User: How can an antibody grip a stretch of β-sheet where acidic and basic side chains lie side by side, so that a charge suited to one may repel the next? My target is a bacterial desulfoferrodoxin, and my binder is an Fv.

Target: MADVKFWRCNHCGNLFYTIVDGGVTPQCCGEPMELLVADSVDAATEKHVPSIAWDGNHIEVNVGSVDHPMTPEHLIEWVALVADNGDVTIKHLTPEDAPHVRFCGKNLEHGTVYAYCNLHGLWKAEVSK

Starting Fv: VH: QVQLQESGPGLVKPSETLSLTCTVSGFLIEDDFWHWVRQAPGKGLEWLGVIDYKGHSAYNTPFTSRLTISVDTSKNQFSLKLSSVTAADTAVYYCARLRDEVFDHWGQGTLVTVSS VL: EIVLTQSPDFQSVTPKEKVTITCRASQSVGDDLHWYQQKPDQSPKLLIKHASELESGIPSRFSGSGSGTDFTLTINSLEAEDAATYYCQQSEEYPFTFGQGTKLEIK

Backbone model:
Amino acid sequence: MADVKFWRCNHCGNLFYTIVDGGVTPQCCGEPMELLVADSVDAATEKHVPSIAWDGNHIEVNVGSVDHPMTPEHLIEWVALVADNGDVTIKHLTPEDAPHVRFCGKNLEHGTVYAYCNLHGLWKAEVSK
Amino acid sequence: QVQLQESGPGLVKPSETLSLTCTVSGFLIEDDFWHWVRQAPGKGLEWLGVIDYKGHSAYNTPFTSRLTISVDTSKNQFSLKLSSVTAADTAVYYCARLRDEVFDHWGQGTLVTVSS
Amino acid sequence: EIVLTQSPDFQSVTPKEKVTITCRASQSVGDDLHWYQQKPDQSPKLLIKHASELESGIPSRFSGSGSGTDFTLTINSLEAEDAATYYCQQSEEYPFTFGQGTKLEIK
């Protein structure tokens, strides 16, 4: 099971994930980056926790069971599928999109879906075939 | 067997809202994904959007500000509203079921004309 | 957005000939490419799913091949009833998109 870490610079907004985790906290803008912890912000879970359904070999993800807002000031910026083998797929969203994405899950047995809200941080749900 | 049937006005005035309903029979809406596709006269097929029984929806980018798809599971129906229509919205509108990633069932289609 | 480009746009063909229609995707769609037939004044009808799987009830003269970005629909011995417009469609990601269509006419 791959544990992918997401890091954010609170100064410039850089956000990246580790391909290989060497155990050192990365730096950006002269400061340590923040490790994003899923489900750690006190906000509406029904609007942030990904809701997952299958269509054949594809995964339909809505954020959340009730639609999250999609405005320039408050949106889901991206959704990531992290498979147990470490493969990562990221779908980017804009305010013009619904908070809904589709992933290929053809070879997926188990993984984690992450959703990132620009105001309320990282959220996750497990996905299994 | 599974059947889909579009219904609604065939004529809509410019700037008004186009409203259609798809009635599903022989199958429960709760198991699949339900789509709207349109085809302007003499043109190709254009995907409009999708909804599932929980009301989760996604729309084709040009329509995000004007299109609403909704579902009524008690009536086994899903619906389309397209606001602020113009002559460019004149088309045959189809509802379709998506199962196993394919549109295996289509309604017969209904022509909606946008004209003064 | 994934653009599907079909070739040719139009073809006039003789019965019993082999017909090949191509569909090229602007990015990989794996095998999430499907083919539909549409006759005048009718709804689209599914022919081929997942690039190469023949839908139940479709004559065996239809076949599909390809993966990734390049796909082909083949009609091995064309019949008069095959006069129609053919569309490819991808289900890899939203928005779903269709090719512009290929119209076949029979001489």
């Amino acid at each position: 099971m791959a544990d992918v870490k997401f890091w954010r610079c609170n100064h410039c907004g850089n956000l990246f994930y580790t391909i290989v985790d060497g155990g050192v906290t990365p730096q950006c803008c002269g400061e340590p980056m923040e490790l994003l912890v899923a489900d750690s912000v006190d906000a509406a879970t029904e609007k942030h926790v990904p809701s997952i359904a299958w269509d054949g070999n594809h995964i339909e993800v809505n954020v959340g069971s009730v639609d999250h807002p999609m405005t320039p000031e408050h949106l889901i910026e991206w959704v990531a599928l992290v498979a147990d083998n470490g493969d990562v797929t990221i779908k980017h969203l804009t305010p013009e999109d619904a908070p809904h994405v589709r992933f290929c899950g053809k070879n997926l047995e188990h993984g984690t879906v992450y959703a990132y809200c620009n105001l309320h941080g990282l959220w996750k749900a497990e996905v299994s075939k | 067997q599974v059947q889909l049937q579009e219904s609604g006005p065939g004529l809509v005035k410019p700037s008004e809202t186009l409203s259609l309903t798809c009635t599903v029979s022989g199958f429960l809406i709760e198991d699949d994904f339900w789509h709207w596709v349109r085809q302007a006269p003499g043109k190709g097929l254009e995907w409009l959007g999708v909804i599932d029984y929980k009301g989760h929806s996604a729309y084709n980018t040009p329509f995000t500000s004007r299109l609403t798809i909704s579902v009524d599971t008690s009536k086994n129906q899903f619906s389309l509203k397209l606001s602020s229509v113009t002559a460019a919205d004149t088309a045959v509108y189809y509802c379709a079921r998506l199962r196993d990633e394919v549109f295996d069932h289509w309604g017969q289609g209904t022509l909606v004309t946008v004209s003064s | 957005e994934i653009v599907l480009t079909q070739s040719p746009d139009f073809q006039s063909v003789t019965p019993k000939e082999k017909v090949t229609i191509t569909c090229r995707a602007s990015q990989s769609v794996g095998d999430d490419l499907h083919w539909y037939q549409q006759k005048p004044d009718q709804s689209p009808k599914l022919l081929i799913k997942h690039a190469s799987e023949l839908e139940s009830g479709i004559p065996s003269r239809f076949s599909g091949s390809g993966s990734g970005t390049d796909f082909t629909l083949t009609i091995n011995s064309l019949e008069a009833e095959d006069a129609a417009t053919y569309y490819c469609q991808q289900s890899e990601e939203y928005p779903f998109t269709f090719g512009q269509g290929t119209k076949l006419e029979i001489k």

Advisor: It has to match both shape and local charge. Every structure and outcome here is computed, and none comes from an experiment. Numbering runs sequentially along each chain, without an antibody scheme. Binder residues carry VH or VL, and the rest are the target's.

User: What does VL F96→Y do?

Advisor: VL F96, in CDR-L3, rests against target R102. The mutation is predicted to be strongly deleterious, so the starting design remains the baseline, meaning the best so far. The variant has no reliable bound model, but the added hydroxyl may be too polar or bulky for this spot.

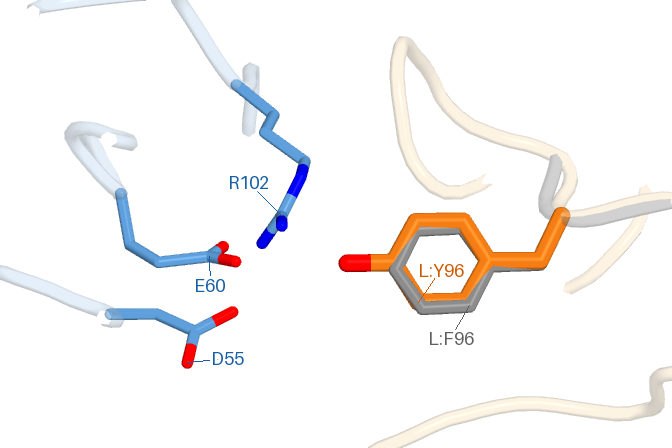
VL F96→Y is overlaid on the earlier pose near D55, E60 and R102, with the old side chain gray, the new one orange and target residues blue. Dashes in these pictures mark polar contacts in a single prediction; the description keeps to bonds found in a majority of the models.

User: What about VH E101→D + VL S91→Y?

Advisor: VH E101, in CDR-H3, forms a salt bridge with target R102 and hydrogen bonds with D55, H58 and the N57 backbone. VL S91, in CDR-L3, bonds to R102 through its own backbone. Predicted affinity rises, and the pair becomes the baseline.

VH D101 keeps those polar links and lies against G56, though its charge is close to D55. VL Y91 keeps the backbone bond and adds packing against H58. Elsewhere, VH F33 loses contact with W54, and VL E92 stops hydrogen bonding to H58. A closer fit around H58 may explain the gain, but neither mutation can be credited alone.

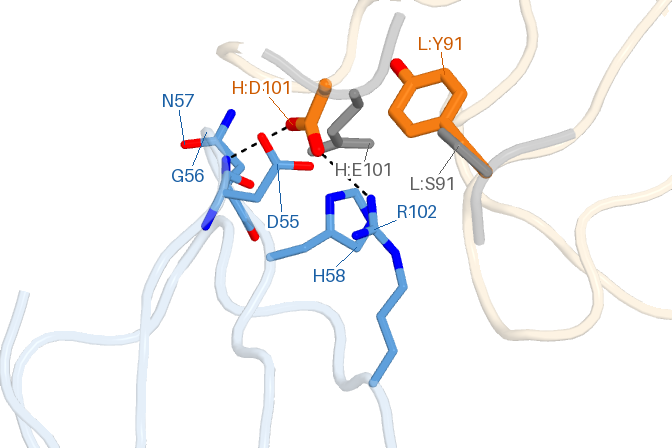
VH E101→D + VL S91→Y is shown with target D55, G56, N57, H58 and R102.

User: How does VH K54→T fare?

Advisor: VH K54, in CDR-H2, only grazes target S51. The change is computed to be highly unfavorable, and lysine stays. No dependable pose emerges, and so faint an original contact does not explain the loss.

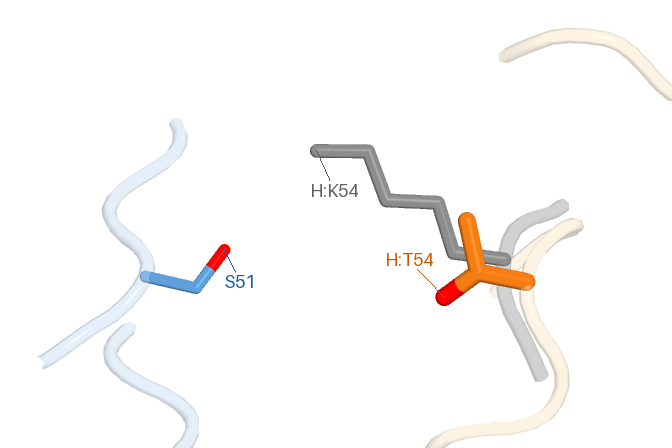
VH K54→T is shown beside target S51.

User: And VH S57→I?

Advisor: This CDR-H2 serine makes only glancing contact with target A98 and H100. Predicted binding is sharply reduced, so the baseline stands. The complex cannot be modelled with confidence. A branched, hydrophobic side chain might disturb the loop, but the contacts offer no clear cause.

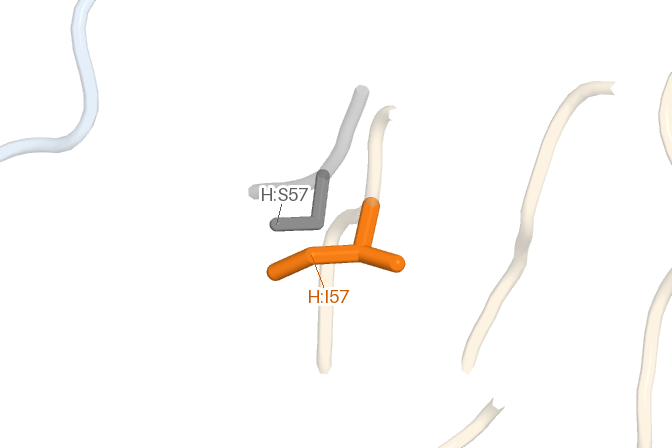
VH S57→I is shown with no target residue near enough to draw.

User: What happens with VH F33→Y?

Advisor: VH F33, in CDR-H1, lies against target D55 and E60. Predicted affinity falls steeply, and the mutation is dropped. Tyrosine touches the same residues, while VH D100 now sits near the like charge of D55. Possibly the extra hydroxyl crowds the acidic pair, though the contacts alone do not account for so large a loss.

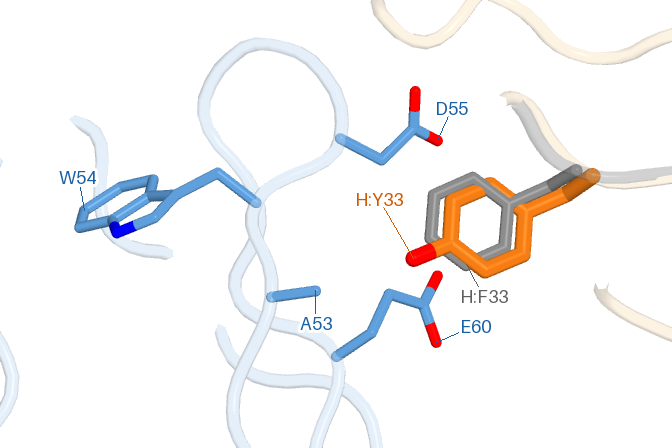
VH F33→Y is shown among target A53, W54, D55 and E60.

User: And VH F33→L?

Advisor: This replaces the same ring against target D55 and E60. It is predicted to be beneficial and joins the baseline. Leucine preserves both contacts, although VH L98 no longer rests on D55. VH D100 approaches D55 here too, so that repulsion does not distinguish leucine from tyrosine. Together, the variants suggest that a smaller nonpolar side chain fits this space better.

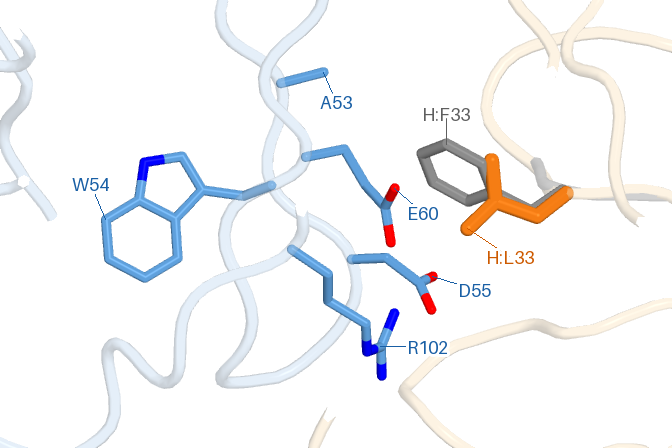
VH F33→L is shown with target A53, W54, D55, E60 and R102.

User: What follows from VH H56→G?

Advisor: VH H56, in CDR-H2, sits against target N62 and S65 and hydrogen bonds to the S65 backbone. Glycine is computed to be very unfavorable, so histidine is retained. There is no trustworthy pose to inspect. Removing the side chain presumably sacrifices both packing and the bond, and may loosen the loop.

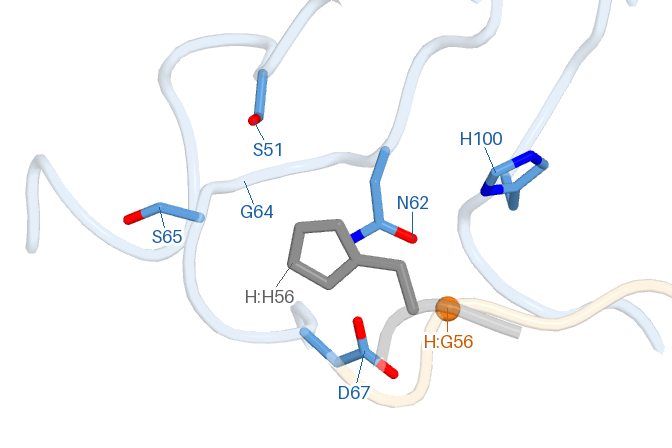
VH H56→G is shown near target N62, G64, S65 and D67.

User: How about VL F96→D?

Advisor: VL F96 still leans on target R102 in the baseline. Predicted binding is greatly reduced, and phenylalanine stays. Although aspartate could in principle pair with arginine, no convincing complex results. Since tyrosine also fares badly, the position seems to need a nonpolar surface against R102.

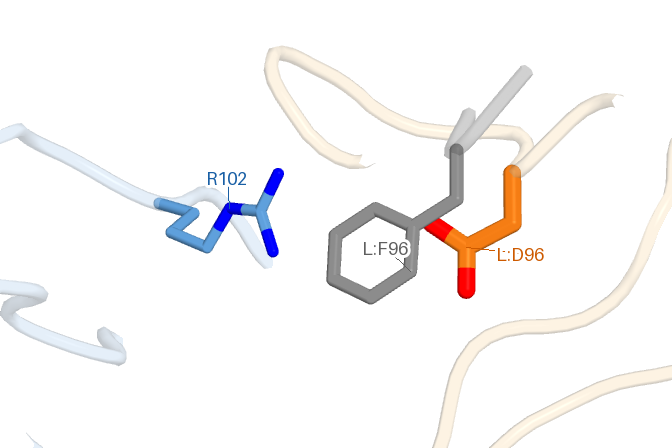
VL F96→D is shown beside target R102.

User: What does VL E93→A do?

Advisor: VL E93, in CDR-L3, forms a salt bridge with target K91. The mutation is predicted to be deleterious and is not kept. Alanine scarcely reaches K91, so the missing charge pair is the likely cost.

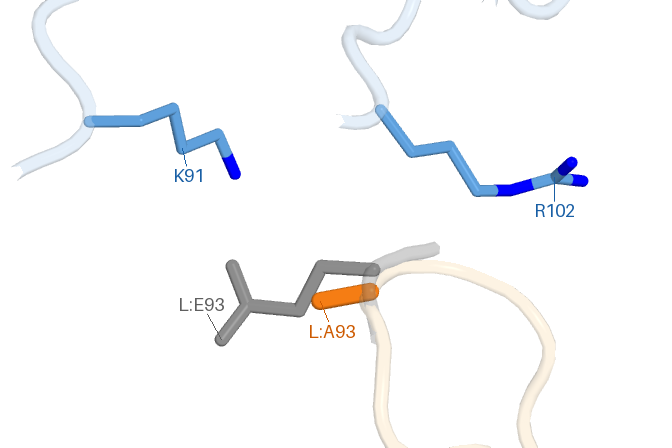
VL E93→A is shown with target K91 and R102.

User: And VH D100→E + VL Y94→F?

Advisor: VH D100, in CDR-H3, bonds through its backbone to target D55, with their negative charges close together. VL Y94, in CDR-L3, hydrogen bonds to E60 and nestles against E60, H100 and R102. Predicted affinity falls a long way, and neither mutation is adopted.

The variant's placement on the target is uncertain. Phenylalanine lacks the hydroxyl that bonds to E60, while glutamate extends a negative charge near D55. Either or both could be responsible.

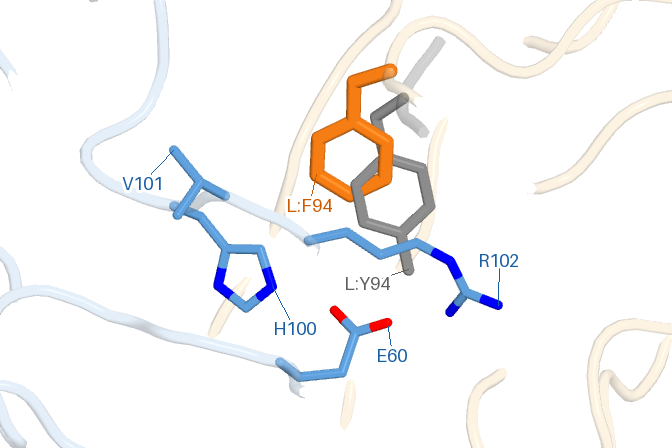
VL Y94→F is overlaid on the earlier pose with target E60, H100, V101 and R102.

User: What about VH D100→M?

Advisor: The starting point is again the aspartate with a backbone bond to target D55 and a like charge beside it. Predicted binding is essentially unchanged, so the baseline holds. Methionine keeps the bond, removes the repulsion and touches G56. Those gains may be offset by placing a long, flexible, greasy side chain in polar surroundings.

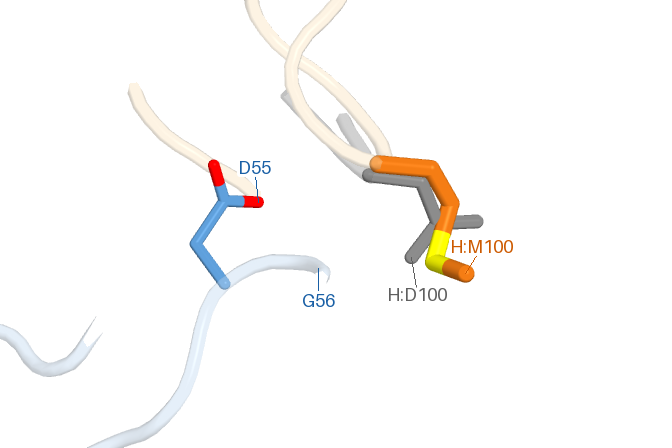
VH D100→M is shown next to target D55 and G56.

User: And VH D100→N?

Advisor: Here the same aspartate beside target D55 becomes an amide. This is computed to be favorable and is carried forward. VH N100 retains the backbone bond without the charge conflict. Because methionine gives no net benefit, losing the charge seems insufficient by itself, and staying compact and polar probably matters too.

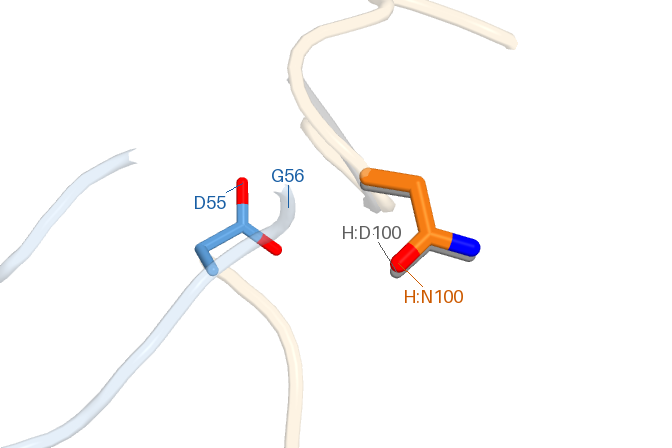
VH D100→N is shown next to target D55 and G56.

User: How does VL E92→D fare?

Advisor: In the current baseline, this CDR-L3 glutamate just brushes target H58, R102 and C104. Predicted binding is improved, making this variant the baseline. Aspartate touches those residues just as lightly, but neighboring VL Y91 gains a backbone hydrogen bond to H58. The benefit may be indirect, with the shorter side chain letting the loop settle.

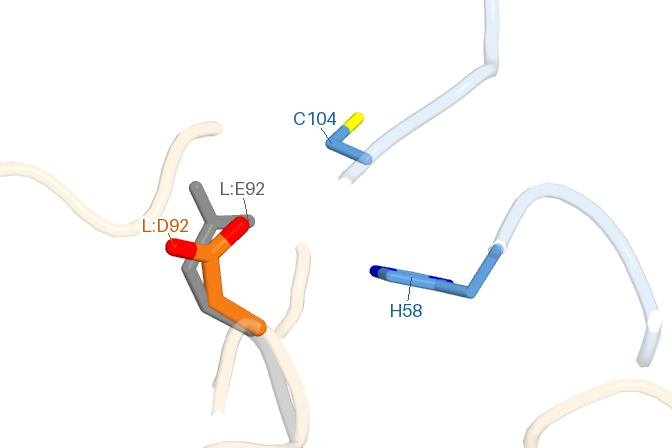
VL E92→D is shown with target H58 and C104.

User: What happens with VL D32→E?

Advisor: VL D32, in CDR-L1, both presses against target H58 and hydrogen bonds to it. Predicted affinity falls, so aspartate remains. Glutamate keeps the bond but loses the packing, and VH D101 no longer rests against G56. The extra methylene probably spoils the fit around H58.

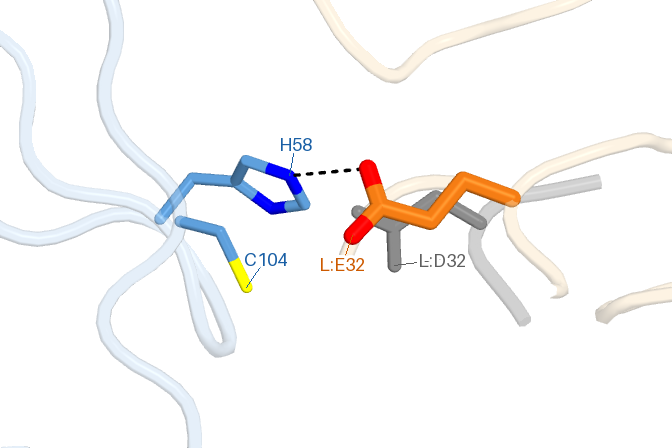
VL D32→E is shown with target H58 and C104.

User: Which design comes out best overall?

Advisor: It carries VH F33→L + VH D100→N + VH E101→D + VL S91→Y + VL E92→D. Its predicted binding is greatly improved over the start, and its interface is modelled with confidence.

Final Fv: VH: QVQLQESGPGLVKPSETLSLTCTVSGFLIEDDLWHWVRQAPGKGLEWLGVIDYKGHSAYNTPFTSRLTISVDTSKNQFSLKLSSVTAADTAVYYCARLRNDVFDHWGQGTLVTVSS VL: EIVLTQSPDFQSVTPKEKVTITCRASQSVGDDLHWYQQKPDQSPKLLIKHASELESGIPSRFSGSGSGTDFTLTINSLEAEDAATYYCQQYDEYPFTFGQGTKLEIK

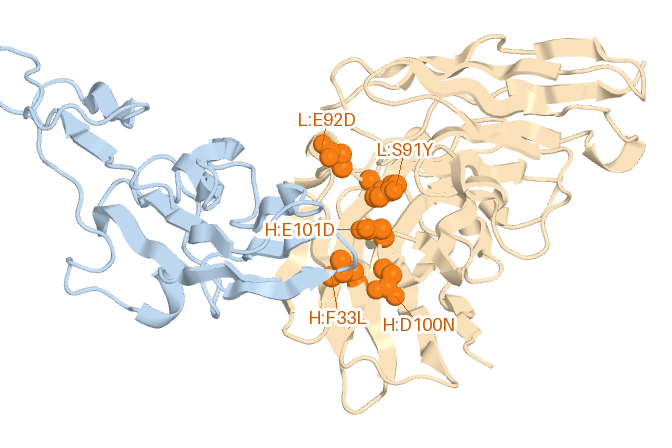
The whole final complex shows the target in pale blue and the binder in pale orange, with side chains that differ from the start as orange spheres.

User: What does this target want from a binder?

Advisor: The predictions favor a close fit around target H58 and R102. Short acids at VH 101 and VL 32 hydrogen bond to H58, and the former also pairs with R102. Aromatic rings surround them: VL Y91 against H58, nonpolar VL F96 against R102, and VL Y94 spanning E60, H100 and R102. The support for VH D101 and VL Y91 applies to them as a pair, while a short acid at VL 92 appears to help indirectly.

Near target D55, the predictions favor a modest hydrophobic side chain at VH 33 and a small, neutral, polar one at VH 100. Some repulsion is tolerated, since VH D32 and VH D101 remain close to D55. Farther out, VL E93 and VL D31 pair with target K91 and K106, VH H56 holds N62 and S65, VH A58 meets H100, and framework VH T64 bonds to the E96 backbone.

The predictions argue against polar groups at VL 96, tyrosine at VH 33, a longer acid at VL 32, and stripping the side chain from VH H56 or VL E93. They also favor keeping VH K54 and VH S57, where light contact with the target does not mean freedom to mutate.